# A helical minibinder against a MoaD/ThiS family protein

A phenylalanine sat in a loop near the target's amino terminus, and both helices of the starting binder rested against it. Our target was a MoaD/ThiS family protein from Galbibacter sp., and our binder a miniprotein of 66 residues. Nothing here was measured: every structure and every outcome was computed.

The target sequence: MQVLLFGVTKDITSQDALDIPESENIMDVGQLKSYLKQKYPGLGQLSSLAVAVNSAYAEEDVQIKPTDELALIPPVSGG

The starting binder: SEEERRREIRDLKRMRRLLERIYGNVAAALAAAGEPSEKLERELRTLKALMKEVDRELREAEAELD

Co-folded model of the target and the binder:
Amino acid sequence: MQVLLFGVTKDITSQDALDIPESENIMDVGQLKSYLKQKYPGLGQLSSLAVAVNSAYAEEDVQIKPTDELALIPPVSGG
Amino acid sequence: SEEERRREIRDLKRMRRLLERIYGNVAAALAAAGEPSEKLERELRTLKALMKEVDRELREAEAELD
Repeated sequence: MQVLLFGVTKDITSQDALDIPESENIMDVGQLKSYLKQKYPGLGQLSSLAVAVNSAYAEEDVQIKPTDELALIPPVSGG
Repeated sequence: SEEERRREIRDLKRMRRLLERIYGNVAAALAAAGEPSEKLERELRTLKALMKEVDRELREAEAELD
């Protein structure tokens, strides 16, 4: 499961994209965000952190599959 | 190396197209709503800022290849 990173999320993780093992059993956006904030605490410090699933902003209950195109959308104006 | 640079350019172009698609979807949602939406307008501003950043990185990478 790959997640593309933009803006400050690249700085926090030192990566342009994250590969999440399927063994983590991440099934929805909420679980994805929780996993990422646990692994990279700096993401939890952001004023907002949105997820796009297949080119659409997605709420936390949206289910995700390993084949989905995922991106983290950070804040850009101070928070 | 030149190959690493070309890979970076391809990746940046992929990311740019993704942001453009997301922007289009938010813009369409705003138009379909038929009324102001502070949330959707903020999302458009965020996406435009990110696209500007990627465009700058892309120009920089392409200039170094030449």

That phenylalanine was the target's Phe6. Each step altered the best design so far, which we will call the parent.

## Helix 1 around the target's Phe6

We began with L19V, at a binder leucine that lay against the target's Phe6. With this substitution, predicted binding suffered, and the parent stayed. The variant could not be placed reliably on the target, so we had no contacts to read. Valine is shorter and less suited to a helix, and either property may have mattered.

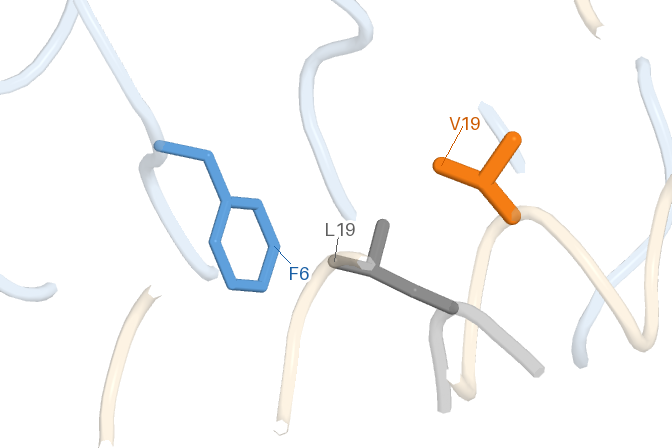
L19V beside the target's Phe6, with the old side chain in gray, the new one in orange and the target in blue. Only one of the repeated predictions is pictured each time, with dashes for its possible hydrogen bonds; the description keeps to bonds found in a majority of the models.

Next came D11I/M15Q. The binder's Asp11 had no lasting partner, while Met15 leaned on the target's Phe6. In this variant, predicted recognition of the target was better, and it became the parent. Ile11 now touched the target's Asp16, and Gln15 kept Phe6 while hydrogen bonding to the backbone of Leu5 and Asp16. Removing a negative charge near Asp16 could have helped, as could the new amide, but the two arrived together.

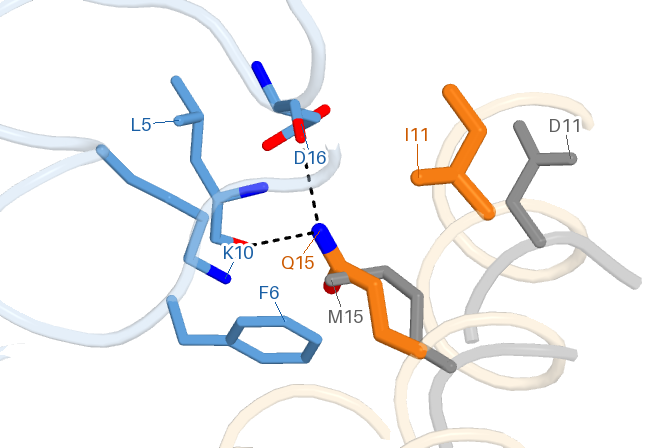
M15Q and D11I with the target's Leu5, Phe6, Lys10 and Asp16.

## The surface around the target's Ser55 and Tyr57

L18W/N25S/T46W involved both helices. The binder's Leu18 had touched the target's Leu4, Phe6, Ser55 and Glu69, Asn25 had hydrogen bonded to the Ser55 backbone, and Thr46 had met Val76. Computed affinity fell far below the parent's, and the variant was dropped. No dependable bound arrangement emerged. The tryptophans may have been too bulky, though we could not blame any single substitution.

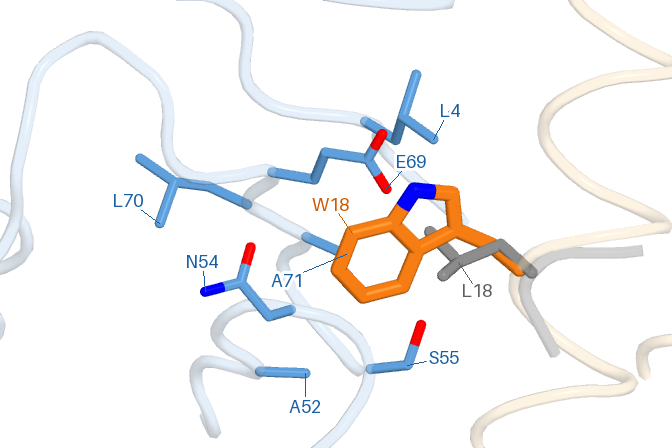
L18W among the target's Leu4, Ala52, Ser55, Glu69 and Ala71.

In R21K/E43Y, the binder's Arg21 had made a hydrogen bond to the target's Ser55 and a salt bridge to Glu69, while Glu43 lay against Tyr57. Here modelled binding suffered, so we kept the parent. Tyr43 still met Tyr57, but Lys21 only grazed Ser55, with no salt bridge, and the binder's Leu18 lost Phe6. Arginine's broad guanidinium group probably spanned its partners better than lysine's amine could, although the tyrosine may also have carried a cost.

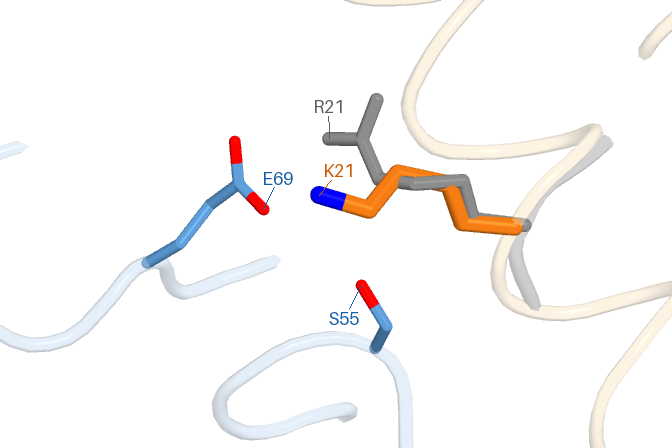
R21K with the target's Ser55 and Glu69.

## The target's first strand, together with Tyr57

The following step was R14A/E43Q. The binder's Arg14 had hydrogen bonded to the target's Gln2 and rested on Leu4, and Glu43 again started beside Tyr57. In this variant, predicted recognition was essentially intact, and the parent remained. Gln43 held on to Tyr57, while Ala14 made no persistent contact. Perhaps the arginine contributed little, or perhaps the glutamine offset its loss.

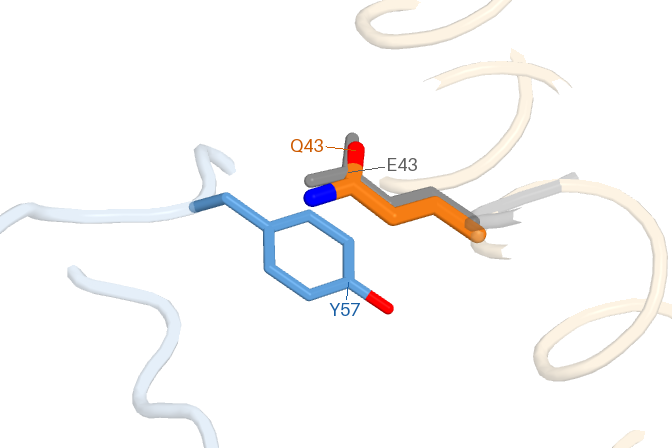
E43Q beside the target's Tyr57.

R14K/E43Q/A49T revisited those same residues and added the binder's Ala49, which touched the target's Val76. Predicted affinity increased relative to the parent, and all three substitutions were carried forward. Lys14 kept Gln2 and Leu4, Gln43 kept Tyr57, and Thr49 kept Val76, so the contacts did not explain the gain. Threonine may have offered Val76 more surface, but it was never tested alone.

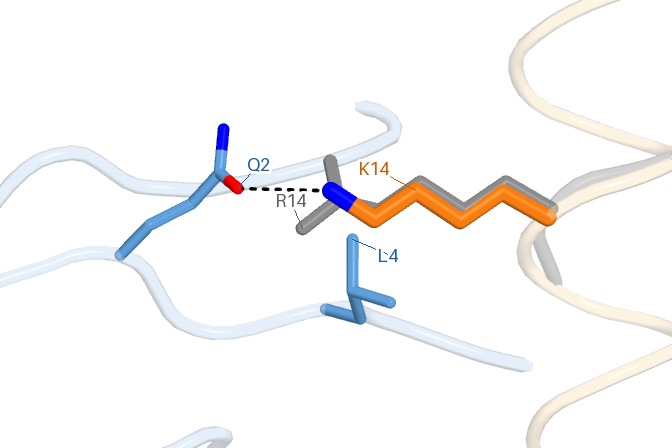
R14K with the target's Gln2 and Leu4.

## Polar contacts on both helices

N25I replaced the binder asparagine that hydrogen bonded to the backbone of the target's Ser55. Computed binding was largely unaffected, and we stayed with Asn25. Ile25 lay against Ser55, while the binder's Gln15 picked up the target's Leu4 and its Leu47 let go of Tyr57. New packing seemed to make up for what was lost.

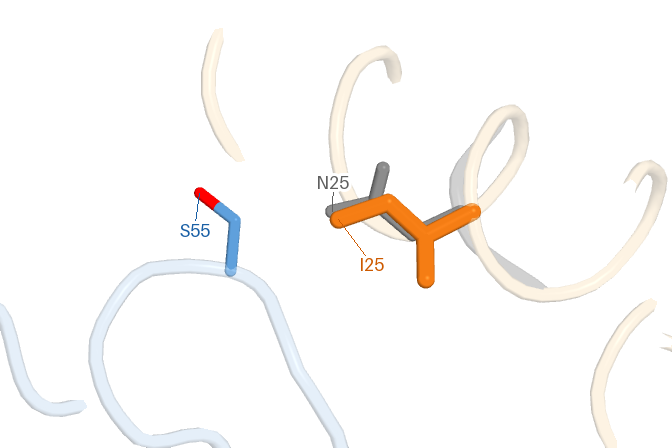
N25I beside the target's Ser55.

On helix 2, E57D shortened a glutamate that formed a salt bridge with the target's Lys10. In this variant, modelled recognition was about the same, and the parent stood. Asp57 no longer held Lys10, but the binder's Gln15 gained a hydrogen bond to it. Either that compensated, or the bridge had been worth little.

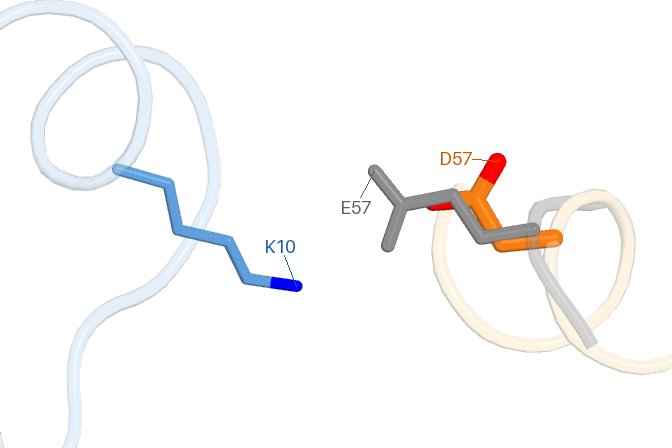
E57D with the target's Lys10.

K39E reversed the charge of a binder lysine paired with the target's Glu59. Predicted affinity roughly matched the parent's, and Lys39 was retained. Glu39 found no regular partner, and the binder's Leu47 slipped off the target's Tyr57. Salt bridges exposed to water often contribute little, which may have been the case here.

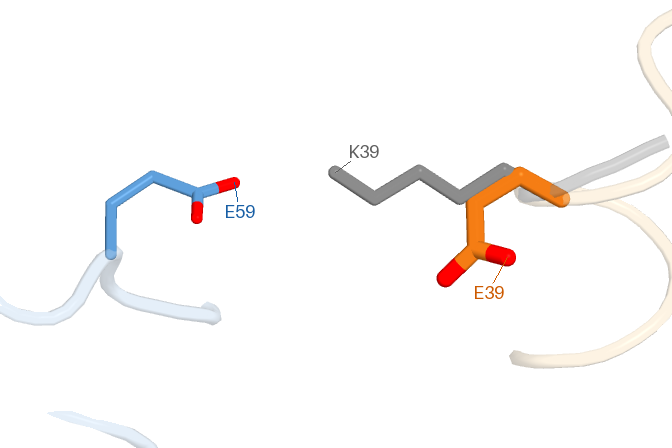
K39E with the target's Glu59.

## Both helices around the target's Phe6

L50I changed a helix 2 leucine that nestled against the target's Phe6, Pro74 and Val76. With this substitution, predicted binding suffered, and it was set aside. Ile50 touched the very same residues, so the contacts gave no explanation. Isoleucine branches next to the backbone, and that shape may have fitted less comfortably.

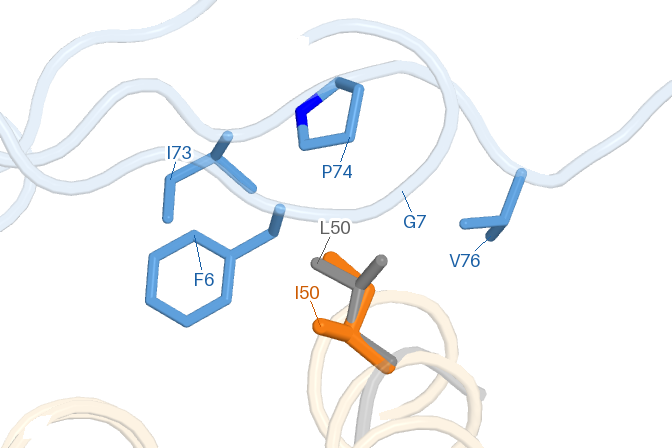
L50I among the target's Phe6, Gly7, Ile73, Pro74 and Val76.

Then came I11V/L19F/E53V. The binder's Ile11 had rested on the target's Asp16, Leu19 on Phe6, and Glu53 had just brushed Gly7. In this variant, computed recognition was far poorer, and the parent was kept. Phe19 still met Phe6, but Val11 only skimmed Lys10 and Asp16, and Val53 had no stable contact. The binder also lost the hydrogen bonds from Lys14 to Gln2 and from Gln15 to the target's backbone. A large ring at 19 might have displaced helix 1, though the valines could share the blame.

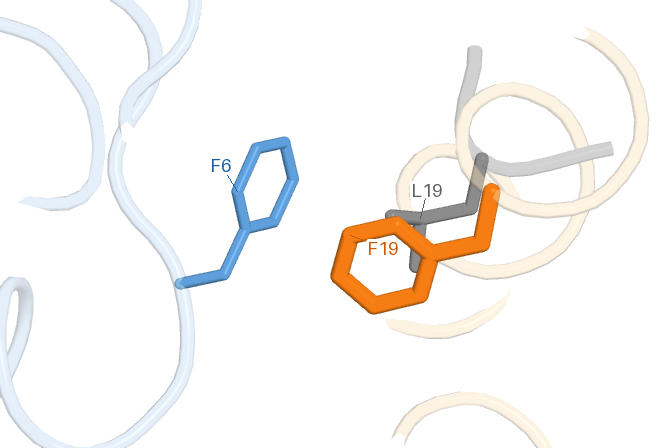
L19F beside the target's Phe6.

L19R/V26A changed that same Phe6-facing leucine along with the binder's Val26, which touched the target's Tyr57. Expected affinity decreased sharply relative to the parent, and neither substitution survived. Arg19 still lay along Phe6, while Ala26 lost touch with the target. A charge in a greasy spot and the missing Tyr57 contact were both plausible causes.

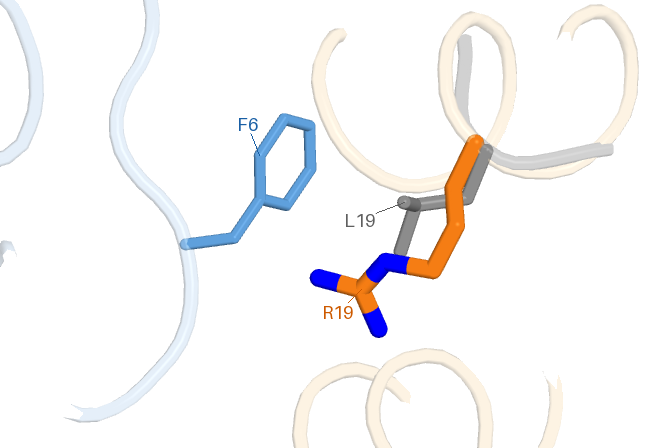
L19R beside the target's Phe6.

With L50H we returned to the binder leucine against the target's Phe6, Pro74 and Val76. Modelled binding was about unchanged, so the parent stayed. His50 preserved those contacts and hydrogen bonded to the Pro74 backbone. Elsewhere, the binder's Gln15 bonded to Lys10 and its Val54 reached Phe6. A ring evidently fitted, but the cost of burying a polar one may have cancelled the gains.

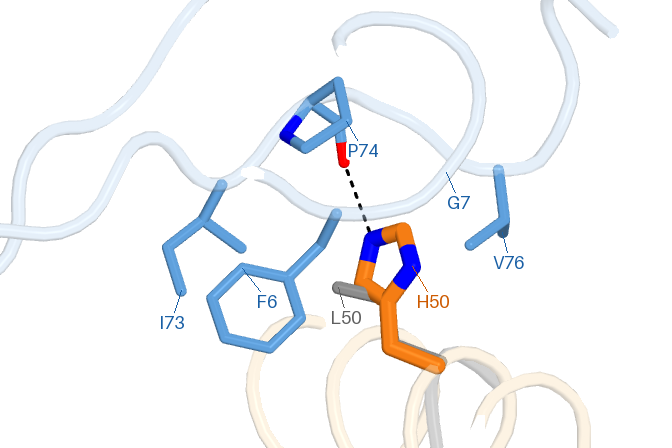
L50H among the target's Phe6, Gly7, Ile73, Pro74 and Val76.

L50F started from the same leucine with the same neighbors. In this variant, predicted recognition was better, and we had a new parent. Phe50 touched the target's Phe6, Gly7, Ile73 and Pro74, although the binder's Leu47 lost Tyr57. Taken with isoleucine and histidine, this suggested a site best filled by something both flat and nonpolar.

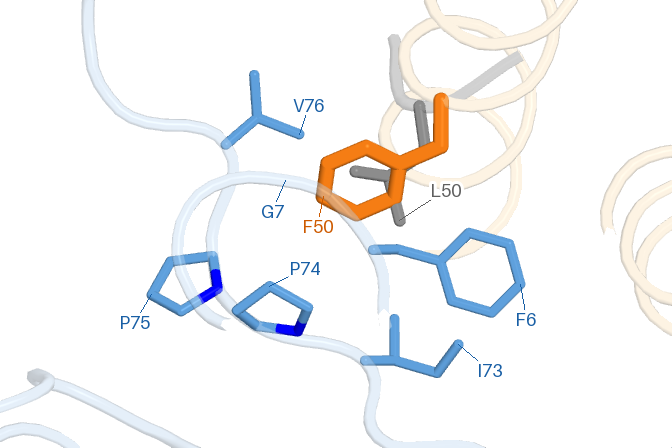
L50F among the target's Phe6, Gly7, Ile73, Pro74, Pro75 and Val76.

## Helix 1 across the target's strands

I22M altered a binder isoleucine that sat on the target's Ala52, Ser55 and Tyr57. Computed affinity increased relative to the parent, and the substitution was carried forward. Met22 kept those partners and extended to Ile73. The binder's Leu18 also regained Phe6, and its Leu47 regained Tyr57. The longer, more flexible side chain probably reached further while letting its neighbors settle.

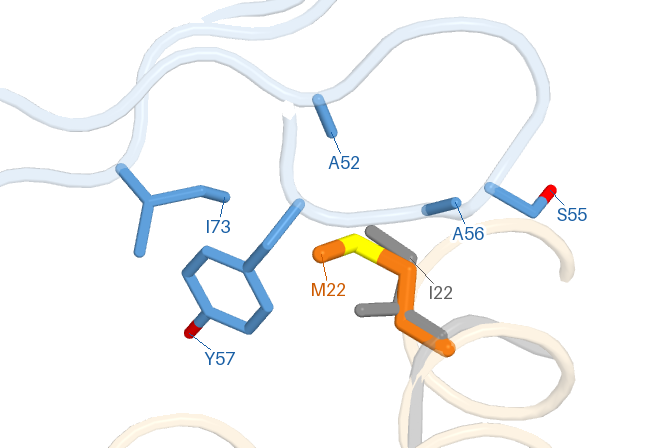
I22M with the target's Ala52, Ser55, Ala56, Tyr57 and Ile73.

L18F replaced a binder leucine that now touched the target's Leu4, Phe6, Glu69 and Ala71. Predicted binding was essentially unaffected, and Leu18 stayed. Phe18 gave up Phe6 but added Ala52, Ser55 and Leu70. The binder's Lys14 gained contact with Leu4, while its Lys39 lost the bridge to Glu59. The ring seemed to trade one set of contacts for another of similar worth.

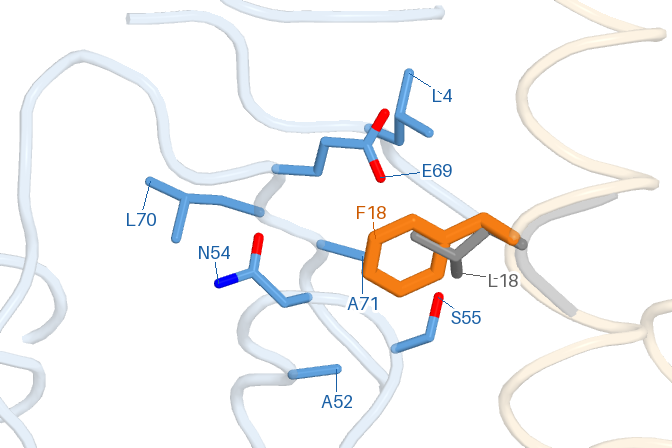
L18F among the target's Leu4, Ala52, Ser55, Glu69, Leu70 and Ala71.

## The interface as a whole

The best design overall carried D11I/R14K/M15Q/I22M/E43Q/A49T/L50F. It was predicted to bind far better than the start, and its interface was modelled with confidence.

Its sequence: SEEERRREIRILKKQRRLLERMYGNVAAALAAAGEPSEKLERQLRTLKTFMKEVDRELREAEAELD

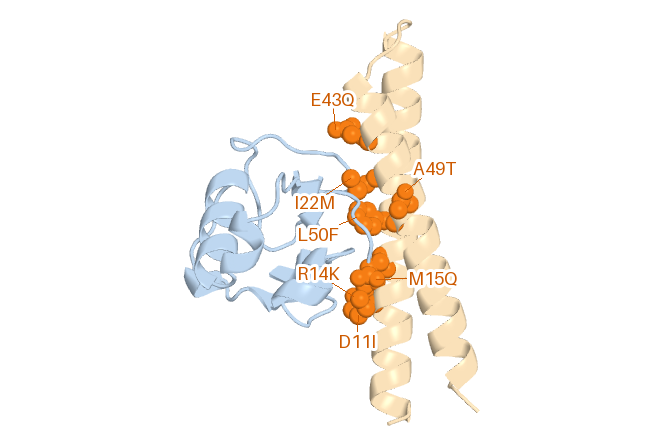
The final complex, with the target in pale blue, the binder in pale orange and the side chains that differ from the start as orange spheres.

So what did this target want? Above all, the predictions favored well-shaped nonpolar packing around its Phe6 and Ile73. On the binder, that meant phenylalanine at 50, methionine at 22 and leucine at 19, with either leucine or phenylalanine at 18.

Around that core, the predictions favored glutamine at 15 to meet the target's backbone, isoleucine at 11 beside Asp16, and arginine at 21 between Ser55 and Glu69, though this evidence came from combined substitutions. The salt bridges from binder positions 39 and 57, and the hydrogen bond from 25, could each be given up at little predicted cost.

The predictions argued against valine at 19 and isoleucine at 50, both branched next to the backbone. With less certainty about the individual cause, they also argued against a ring or a charge at 19, alanine at 26, and tryptophans at 18 and 46.